Scientist: The target is a DUF4435 domain-containing protein from Enterobacterales.

Target sequence: MNPTMDFVQAYGQMEGLNFAFKNIIVEGTTDVQLFELAAKKELEITGIDLLGNELAFIPSGDRERGGTNGVIRQLITLRNISRTLLSSNGMPKYRFVGLFDNDYAGKQATIHARKLDSSMIEYKDYFRIHPIMPIPGNLLPEIIKNCFERENINYKNLDWELEDYLPQAFINAFIDESPKSVSKTTSSVDKIHRDFTTDGKVFLHKFVHKYADHNDLVEVINVIKAIRAYLNIRS

Starting minibinder: MKELEKLTFKQQSKLMMEAVKNDPDLTELAIKLQKAGTQADKPKVAFEIFDYIRDNKVENVLEVQLLALAMLRKILDGKYND

Modelled complex:
């Protein structure tokens, strides 16, 4: 063990995880890769690094343990190790936050998370992604909650996951090549959600990595920016 | 940590008890962690161990931390009777 490496970094090294000071635990490696692609495209165009040592996206697990249960398990684990290191002001040096899809499983995950660890707070320790990820004027969880509810009133019954931020023209081009990849389509006002088959998601992510440019990833980039705001990165 | 995750909960517990044997307060916390799967205080007991490690000098600190995490993972997965 490197004697200058703190336990959080040592744990990350052992697990093959690259922690920043603030970390978002997501349901799968494809989610990590899509966020990282978006941040890479933003860096290439603007010179602004949305990740660096300030923010990282962390997979919930690559074994049988991904998905919403994987996020909960990893969040509880990492919150435990973060308690070993406090900054001089008494706050944890490392922060870990869970990010769920906004579907039935994600909603059940927030209930389950509270039952397992009642100290966790939605809009502080975990979020569900929404069609609109608003940037609030105040980081109190109740204020963030109210902002989410107000901005998403027209989409409250629409499921939402990371791939839904891709432009409809881009997704339609993918579907034209792989029409059996979608099992269900739902919409509300101007937003469309698609349920992809397991194989369809794999093919979609390959298509994204091959063809998406910065313009295709603007909404994912905006999600990263909103997350940075929730975590009080770059005031 | 991958090697510790391959162990059963009983094997992890045995290693933990050996690692903490010279610290009675930490031994008491480790015993609570062994029993946490059957009780309502699951993640809270792991928090107590990490708080103890933060606030005290602990012999075998790296091993204790890794075993506590491995045991917590088994508890969260319901695999504490293996």
């Amino acid at each position: 063990m490197n004697p200058t490496m703190d336990f959080v970094q040592a744990y990350g090294q052992m697990e093959g995880l690259n922690f920043a000071f603030k970390n978002i635990i997501v349901e799968g490696t494809t989610d990590v890769q899509l966020f990282e692609l978006a941040a890479k495209k933003e860096l290439e165009i603007t010179g602004i690094d949305l990740l660096g040592n300030e923010l990282a996206f962390i997979p919930s697990g690559d074994r049988e343990r991904g998905g919403t249960n994987g996020v909960i398990r990893q969040l509880i684990t990492l919150r435990n190790i973060s308690r070993t290191l406090l900054s001089s002001n008494g706050m944890p040096k490392y922060r870990f936050v869970g990010l769920f899809d906004n579907d039935y499983a994600g909603k059940q995950a927030t209930i389950h998370a509270r039952k397992l660890d009642s100290s966790m707070i939605e809009y502080k320790d975990y979020f569900r992604i929404h069609p609109i990820m608003p940037i609030p004027g105040n980081l109190l969880p109740e204020i963030i909650k109210n902002c989410f509810e107000r901005e998403n009133i027209n989409y409250k019954n629409l499921d939402w996951e990371l791939e839904d931020y891709l432009p409809q023209a881009f997704i339609n081009a993918f579907i034209d090549e792989s029409p059996k990849s979608v099992s269900k389509t739902t919409s509300s006002v101007d937003k469309i959600h698609r349920d992809f088959t397991t194989d369809g998601k794999v093919f979609l992510h390959k298509f994204v990595h091959k063809y998406a440019d910065h313009n295709d990833l603007v909404e994912v980039i905006n999600v990263i920016k909103a997350i940075r705001a929730y975590l009080n990165i770059r005031s | 940590m991958k090697e510790l995750e391959k162990l059963t909960f009983k094997q992890q517990s045995k290693l933990m008890m050996e690692a903490v044997k010279n610290d009675p307060d930490l031994t008491e916390l480790a015993i609570k962690l062994q029993k946490a799967g059957t009780q309502a205080d699951k993640p809270k007991v792991a928090f107590e161990i990490f708080d103890y490690i933060r606030d005290n000098k602990v012999e075998n600190v790296l091993e204790v931390q890794l075993l506590a995490l491995a045991m917590l993972r088994k508890i969260l997965d319901g695999k504490y009777n293996d």

Every structure and binding effect we discuss is predicted rather than measured.

What does the binder mutation D77L do?

Colleague: D77, in helix 5, lies against target R65 and forms a salt bridge with it. Leucine is disfavored by the calculation. The variant has no reliable pose, but losing the charge that pairs with arginine is a plausible cost.

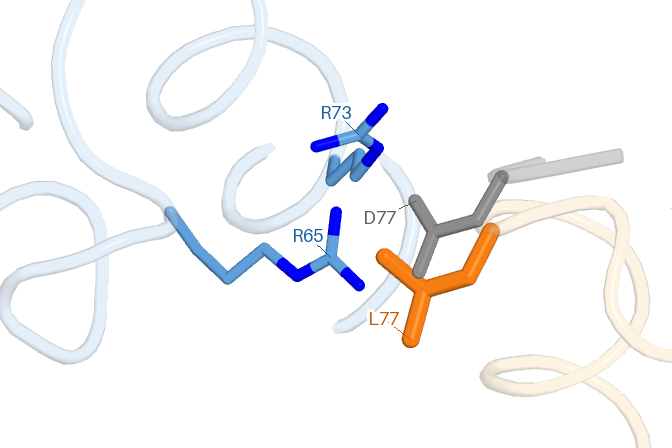
Binder mutation D77L, with the old side chain in gray, the new one in orange, and target R65 and R73 in blue. Here and below, any dashes link polar atoms that lie close in one sampled model; some don't hold up in repeat predictions, and the text doesn't count them.

Scientist: What about F47L, in helix 4 of the binder?

Colleague: F47 touches target R79, N80, R83 and D117, and its backbone hydrogen-bonds to N80. Predicted binding is weaker with leucine, so the start remains the running best. The new contacts are uncertain; leucine may give up the ring's packing while offering these polar neighbors nothing in return.

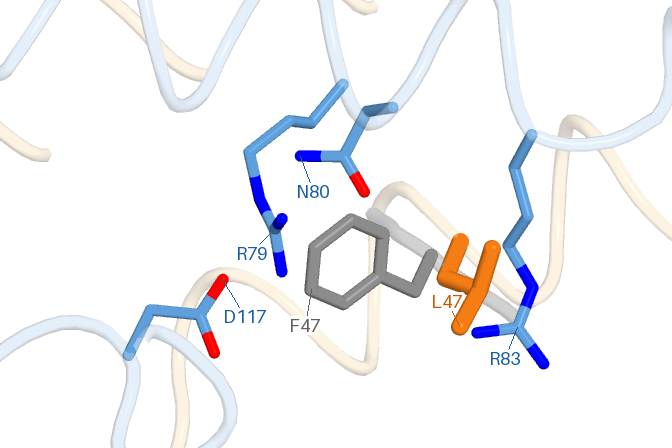
F47L beside target R79, N80, R83 and D117.

Scientist: And if that same phenylalanine becomes serine, F47S?

Colleague: That brings a large predicted gain and becomes the running best. S47 keeps the backbone hydrogen bond to target N80 and the contact with R83, but no longer reaches R79 or D117. Given the leucine result, this polar patch seems to prefer a residue that is both small and polar.

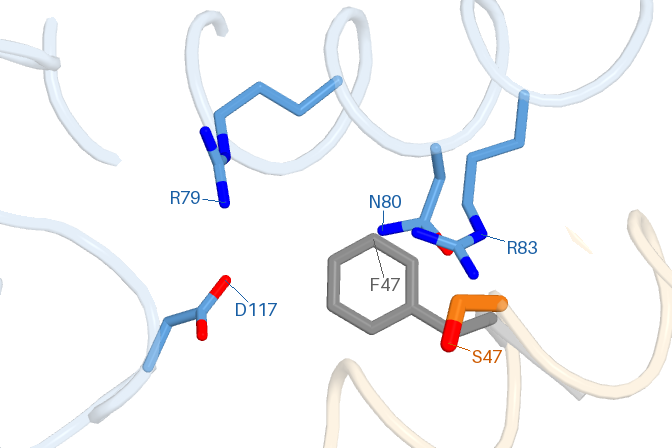
F47S with target R79, N80, R83 and D117.

Scientist: With S47 carried forward, how does L69R fare?

Colleague: L69, in helix 5, nestles against target F7, Y11 and I81. Predicted affinity decreases sharply with arginine. No dependable pose emerges, though a long, charged side chain is probably hard to bury in that hydrophobic cluster.

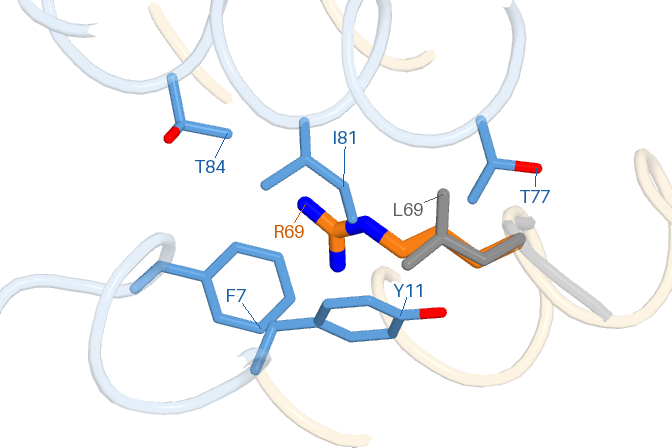
L69R laid onto the earlier design's pose, with target F7, Y11, T77, I81 and T84.

Scientist: What happens with K42M?

Colleague: K42, in helix 4, only grazes target L116. Predicted binding is essentially unchanged, so lysine stays. Methionine makes no lasting target contact, which suggests a peripheral position. Elsewhere, binder I53 meets target T84 and binder R73 forms a salt bridge with target E15, while binder P43 leaves target L116.

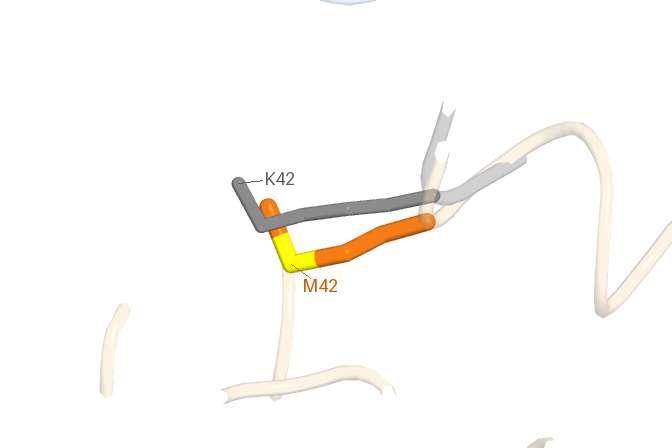
K42M, with no target residue near enough to be drawn.

Scientist: How about R54I, farther along helix 4?

Colleague: R54 rests on target T84 and L86 and hydrogen-bonds to the backbone of target R83, despite sitting near that residue's positive charge. Isoleucine is strongly disfavored by the calculation. Its placement is unresolved, but arginine's reach and hydrogen bond may outweigh the repulsion.

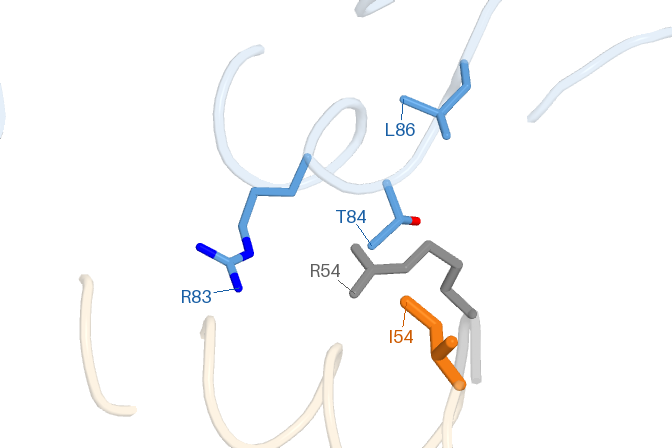
R54I near target R83, T84 and L86.

Scientist: And R54W, replacing the same arginine with a large ring?

Colleague: That is also a large predicted loss, so R54 stays. Again there is no trustworthy pose. Taken together, the two variants suggest that hydrophobic bulk cannot stand in for a flexible side chain with a polar tip here.

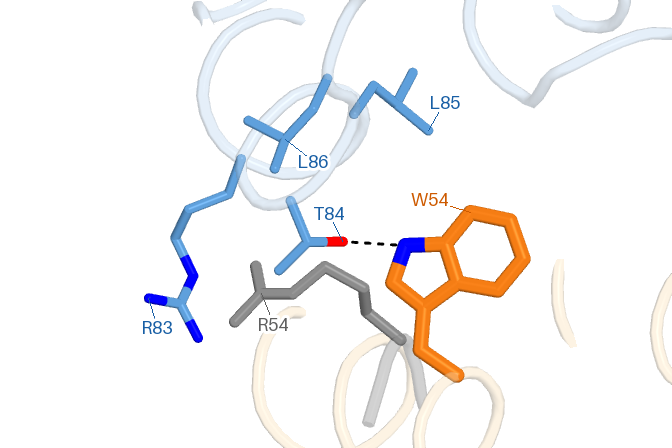
R54W near target R83, T84, L85 and L86.

Scientist: What does L69V do?

Colleague: It shortens the leucine that contacts target F7, Y11 and I81. Predicted affinity increases greatly, making this the running best. Valine keeps all three partners, while binder R73 gains contact with target T77 and moves clear of the like charge on target R73. The site apparently wants a compact hydrophobic residue, which may let the helix settle better than leucine or arginine does.

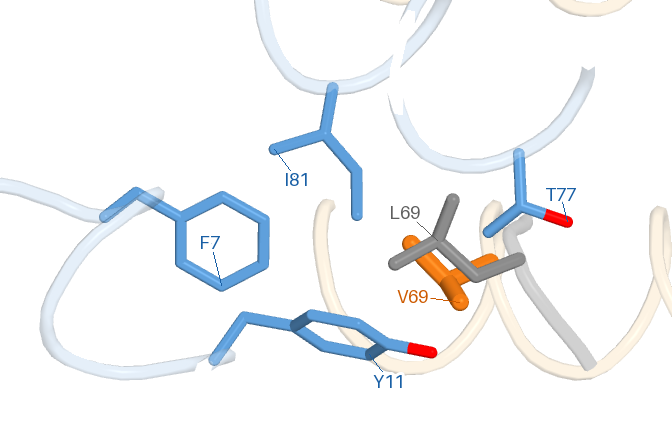
L69V among target F7, Y11, T77 and I81.

Scientist: On the design with S47 and V69, what is the effect of F50Y?

Colleague: F50, in helix 4, lies across target N80, I81 and T84. Tyrosine is predicted to diminish binding. It keeps those contacts, but binder R73 leaves target T77 for target R73, and binder D41 approaches target D117. Accommodating the hydroxyl may shift the binder into these like-charge pairings.

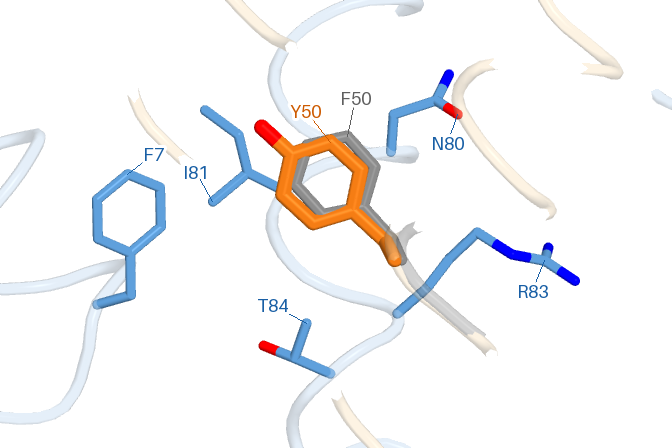
F50Y with target F7, N80, I81, R83 and T84.

Scientist: What about L76F, in helix 5?

Colleague: Binder L76 sits against target R73 and I76. Predicted binding is much weaker with phenylalanine. The ring keeps both partners and adds target N69, I72 and L116, yet binder R73 loses target T77 and nears target R73. The extra bulk probably disturbs the fit around it.

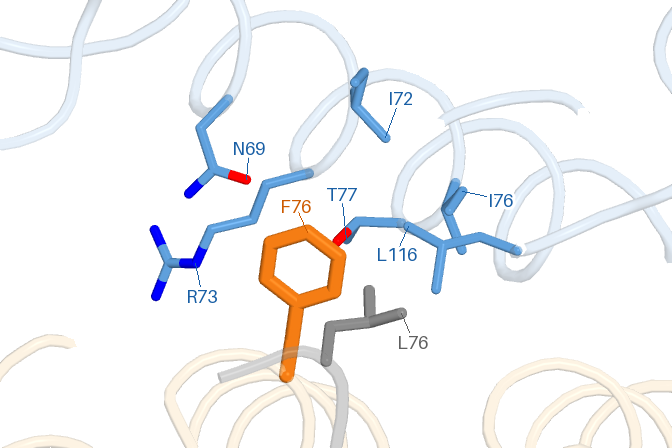
L76F amid target N69, I72, R73, I76, T77 and L116.

Scientist: Since that leucine touches target R73, how does L76D compare?

Colleague: It gives a steep predicted loss, and leucine stays. The variant cannot be placed with confidence. Aspartate could in principle pair with the arginine, but nonpolar packing against target I76 and the arginine's stem likely matters more.

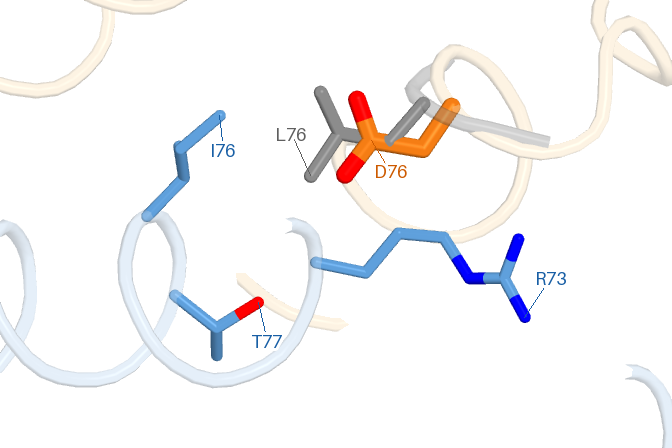
L76D laid onto the earlier design's pose, with target R73, I76 and T77.

Scientist: And I53M?

Colleague: I53, in helix 4, just brushes target T84. Methionine is heavily disfavored by the calculation. It finds no consistent target partner, and binder R73 loses target T77. Those small changes do not explain so large an effect.

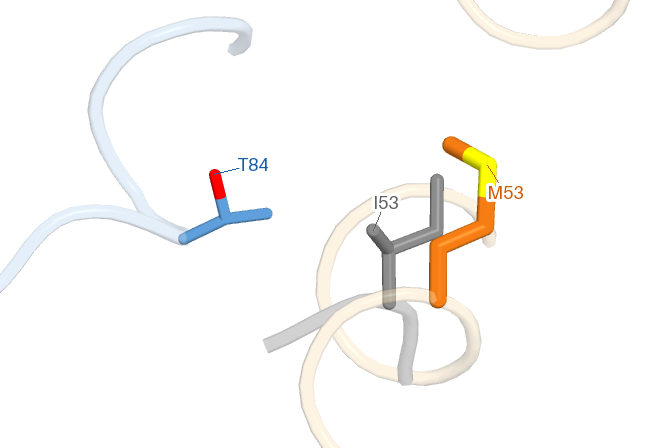
I53M next to target T84.

Scientist: What comes of P43I?

Colleague: P43, early in helix 4, contacts target I76 and D117. Isoleucine is predicted to boost binding and joins S47 and V69 in the running best. I43 leans on target L116 instead, as does binder A40, and binder F50 reaches target R83. Binder S47 now hydrogen-bonds to target N80 through its side chain rather than its backbone, while binder R54 loses its bond to the target R83 backbone. Better hydrophobic packing around L116 may account for the gain.

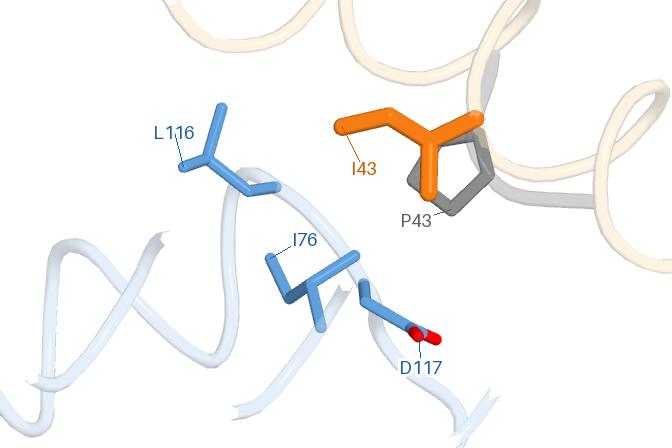
P43I with target I76, L116 and D117.

Scientist: From there, what does F50M do?

Colleague: F50 now touches target N80, I81, R83 and T84. Predicted affinity holds about level, and phenylalanine is retained. Methionine keeps all but I81, and binder S47 regains its backbone bond to target N80. A flexible nonpolar chain seems able to cover this surface without the difficulty posed by tyrosine's hydroxyl.

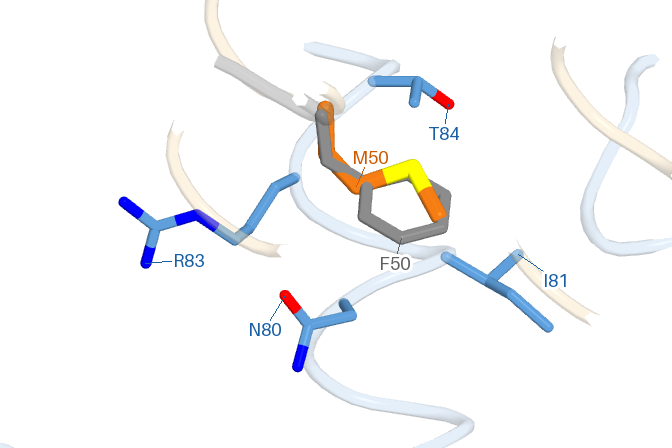
F50M against target N80, I81, R83 and T84.

Scientist: How does Q65L turn out?

Colleague: Q65, in helix 5, rests against target F7. The calculation shows no real preference, so glutamine stays. Leucine also touches F7, while binder S47 and F50 lose target R83 and binder I53 loses target T84. The contact with F7 apparently does not need the amide.

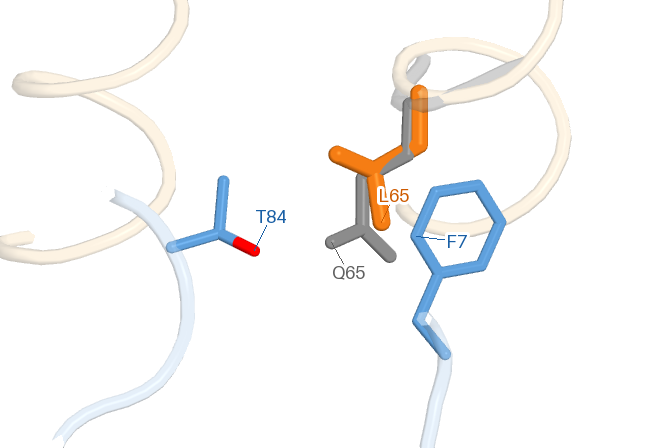
Q65L with target F7 and T84.

Scientist: What about I43W?

Colleague: I43 has target L116 as its partner. With tryptophan, predicted affinity decreases markedly. W43 touches target I76 and D117 and hydrogen-bonds to the L116 backbone, but binder Q39 and A40 both lose L116, and binder R73 crowds target R73. The large ring may pry apart the packing that isoleucine supports.

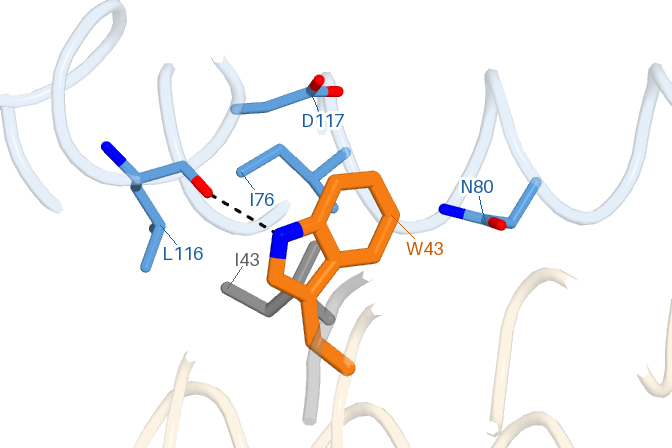
I43W near target I76, N80, L116 and D117.

Scientist: And L72F?

Colleague: L72, in helix 5, contacts target N80. The mutation is a large predicted loss. Phenylalanine keeps N80 and adds target I76 and T77, but binder R73 again approaches target R73. The ring is probably too bulky for the helix to sit as before.

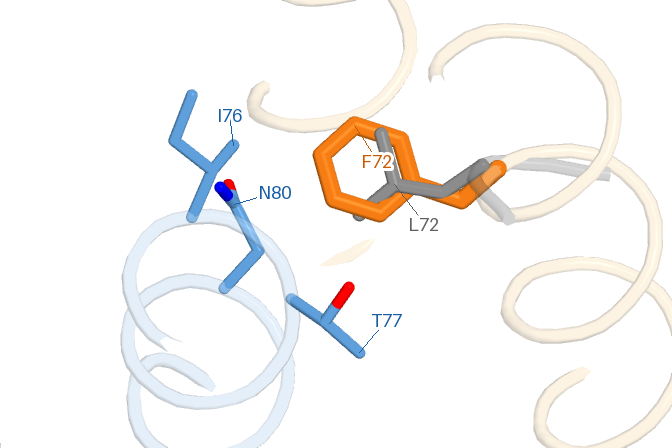
L72F beside target I76, T77 and N80.

Scientist: What does L76K do?

Colleague: It replaces the leucine lying on target R73 and I76, and predicted binding is far weaker. Lysine touches target I72, R73 and L116 but loses I76, while binder R73 trades target T77 for target R73. Together with phenylalanine and aspartate, this suggests that the position needs a medium-sized, nonpolar side chain.

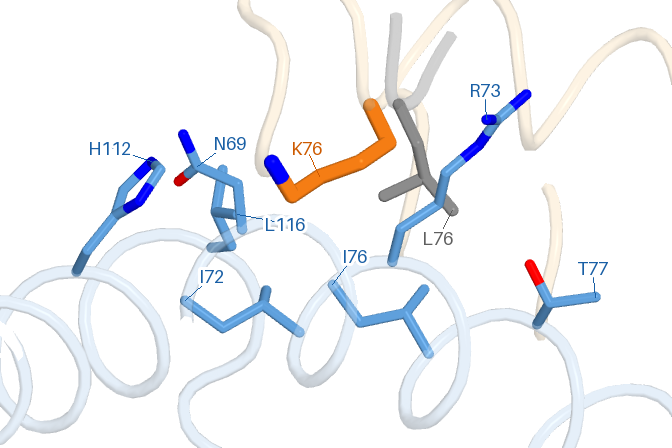
L76K with target N69, I72, R73, I76, T77, H112 and L116.

Scientist: Which design ranks best overall?

Colleague: The one carrying F47S, L69V and P43I. The calculation strongly favors it over the start and models its interface with confidence.

Its sequence: MKELEKLTFKQQSKLMMEAVKNDPDLTELAIKLQKAGTQADKIKVASEIFDYIRDNKVENVLEVQLLAVAMLRKILDGKYND

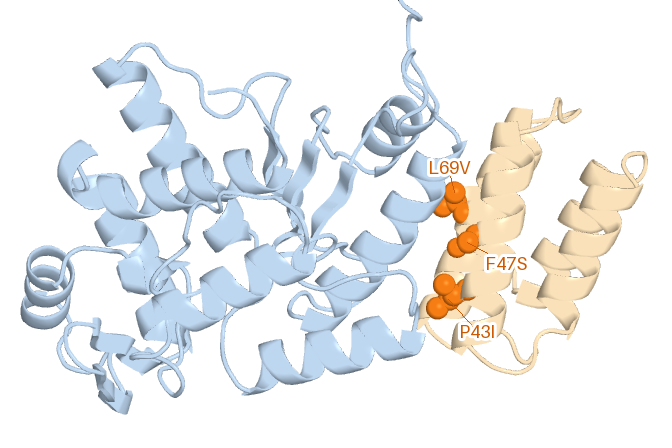
The final complex, with the target in pale blue, the binder in pale orange and the side chains that differ from the start as orange spheres.

Scientist: So what does this target want from a binder?

Colleague: The predictions favor two helices with closely fitted side chains. On binder helix 4, that means isoleucine at 43 against target L116, a small polar residue at 47 by target N80, and phenylalanine or methionine at 50. Arginine is preferred at 54, over target T84 and L86, and isoleucine at 53 for unclear reasons. Binder D51 pairs with target R83, though no variant tests it.

On helix 5, they favor compact valine at 69 against target F7, Y11 and I81, and leucines at 72 and 76 facing target N80 and I76, respectively. Aspartate is preferred at 77, where it pairs with target R65 at the start and target R73 in the final design. Binder positions 42 and 65 tolerate the substitutions tried.

The predictions argue against charges at 69 or 76, a hydroxyl on the ring at 50, hydrophobic replacements at 54 or 77, and aromatic bulk at 43, 72 or 76. Those aromatic residues touch more of the target, yet each brings binder R73 near target R73 and makes predicted binding much weaker.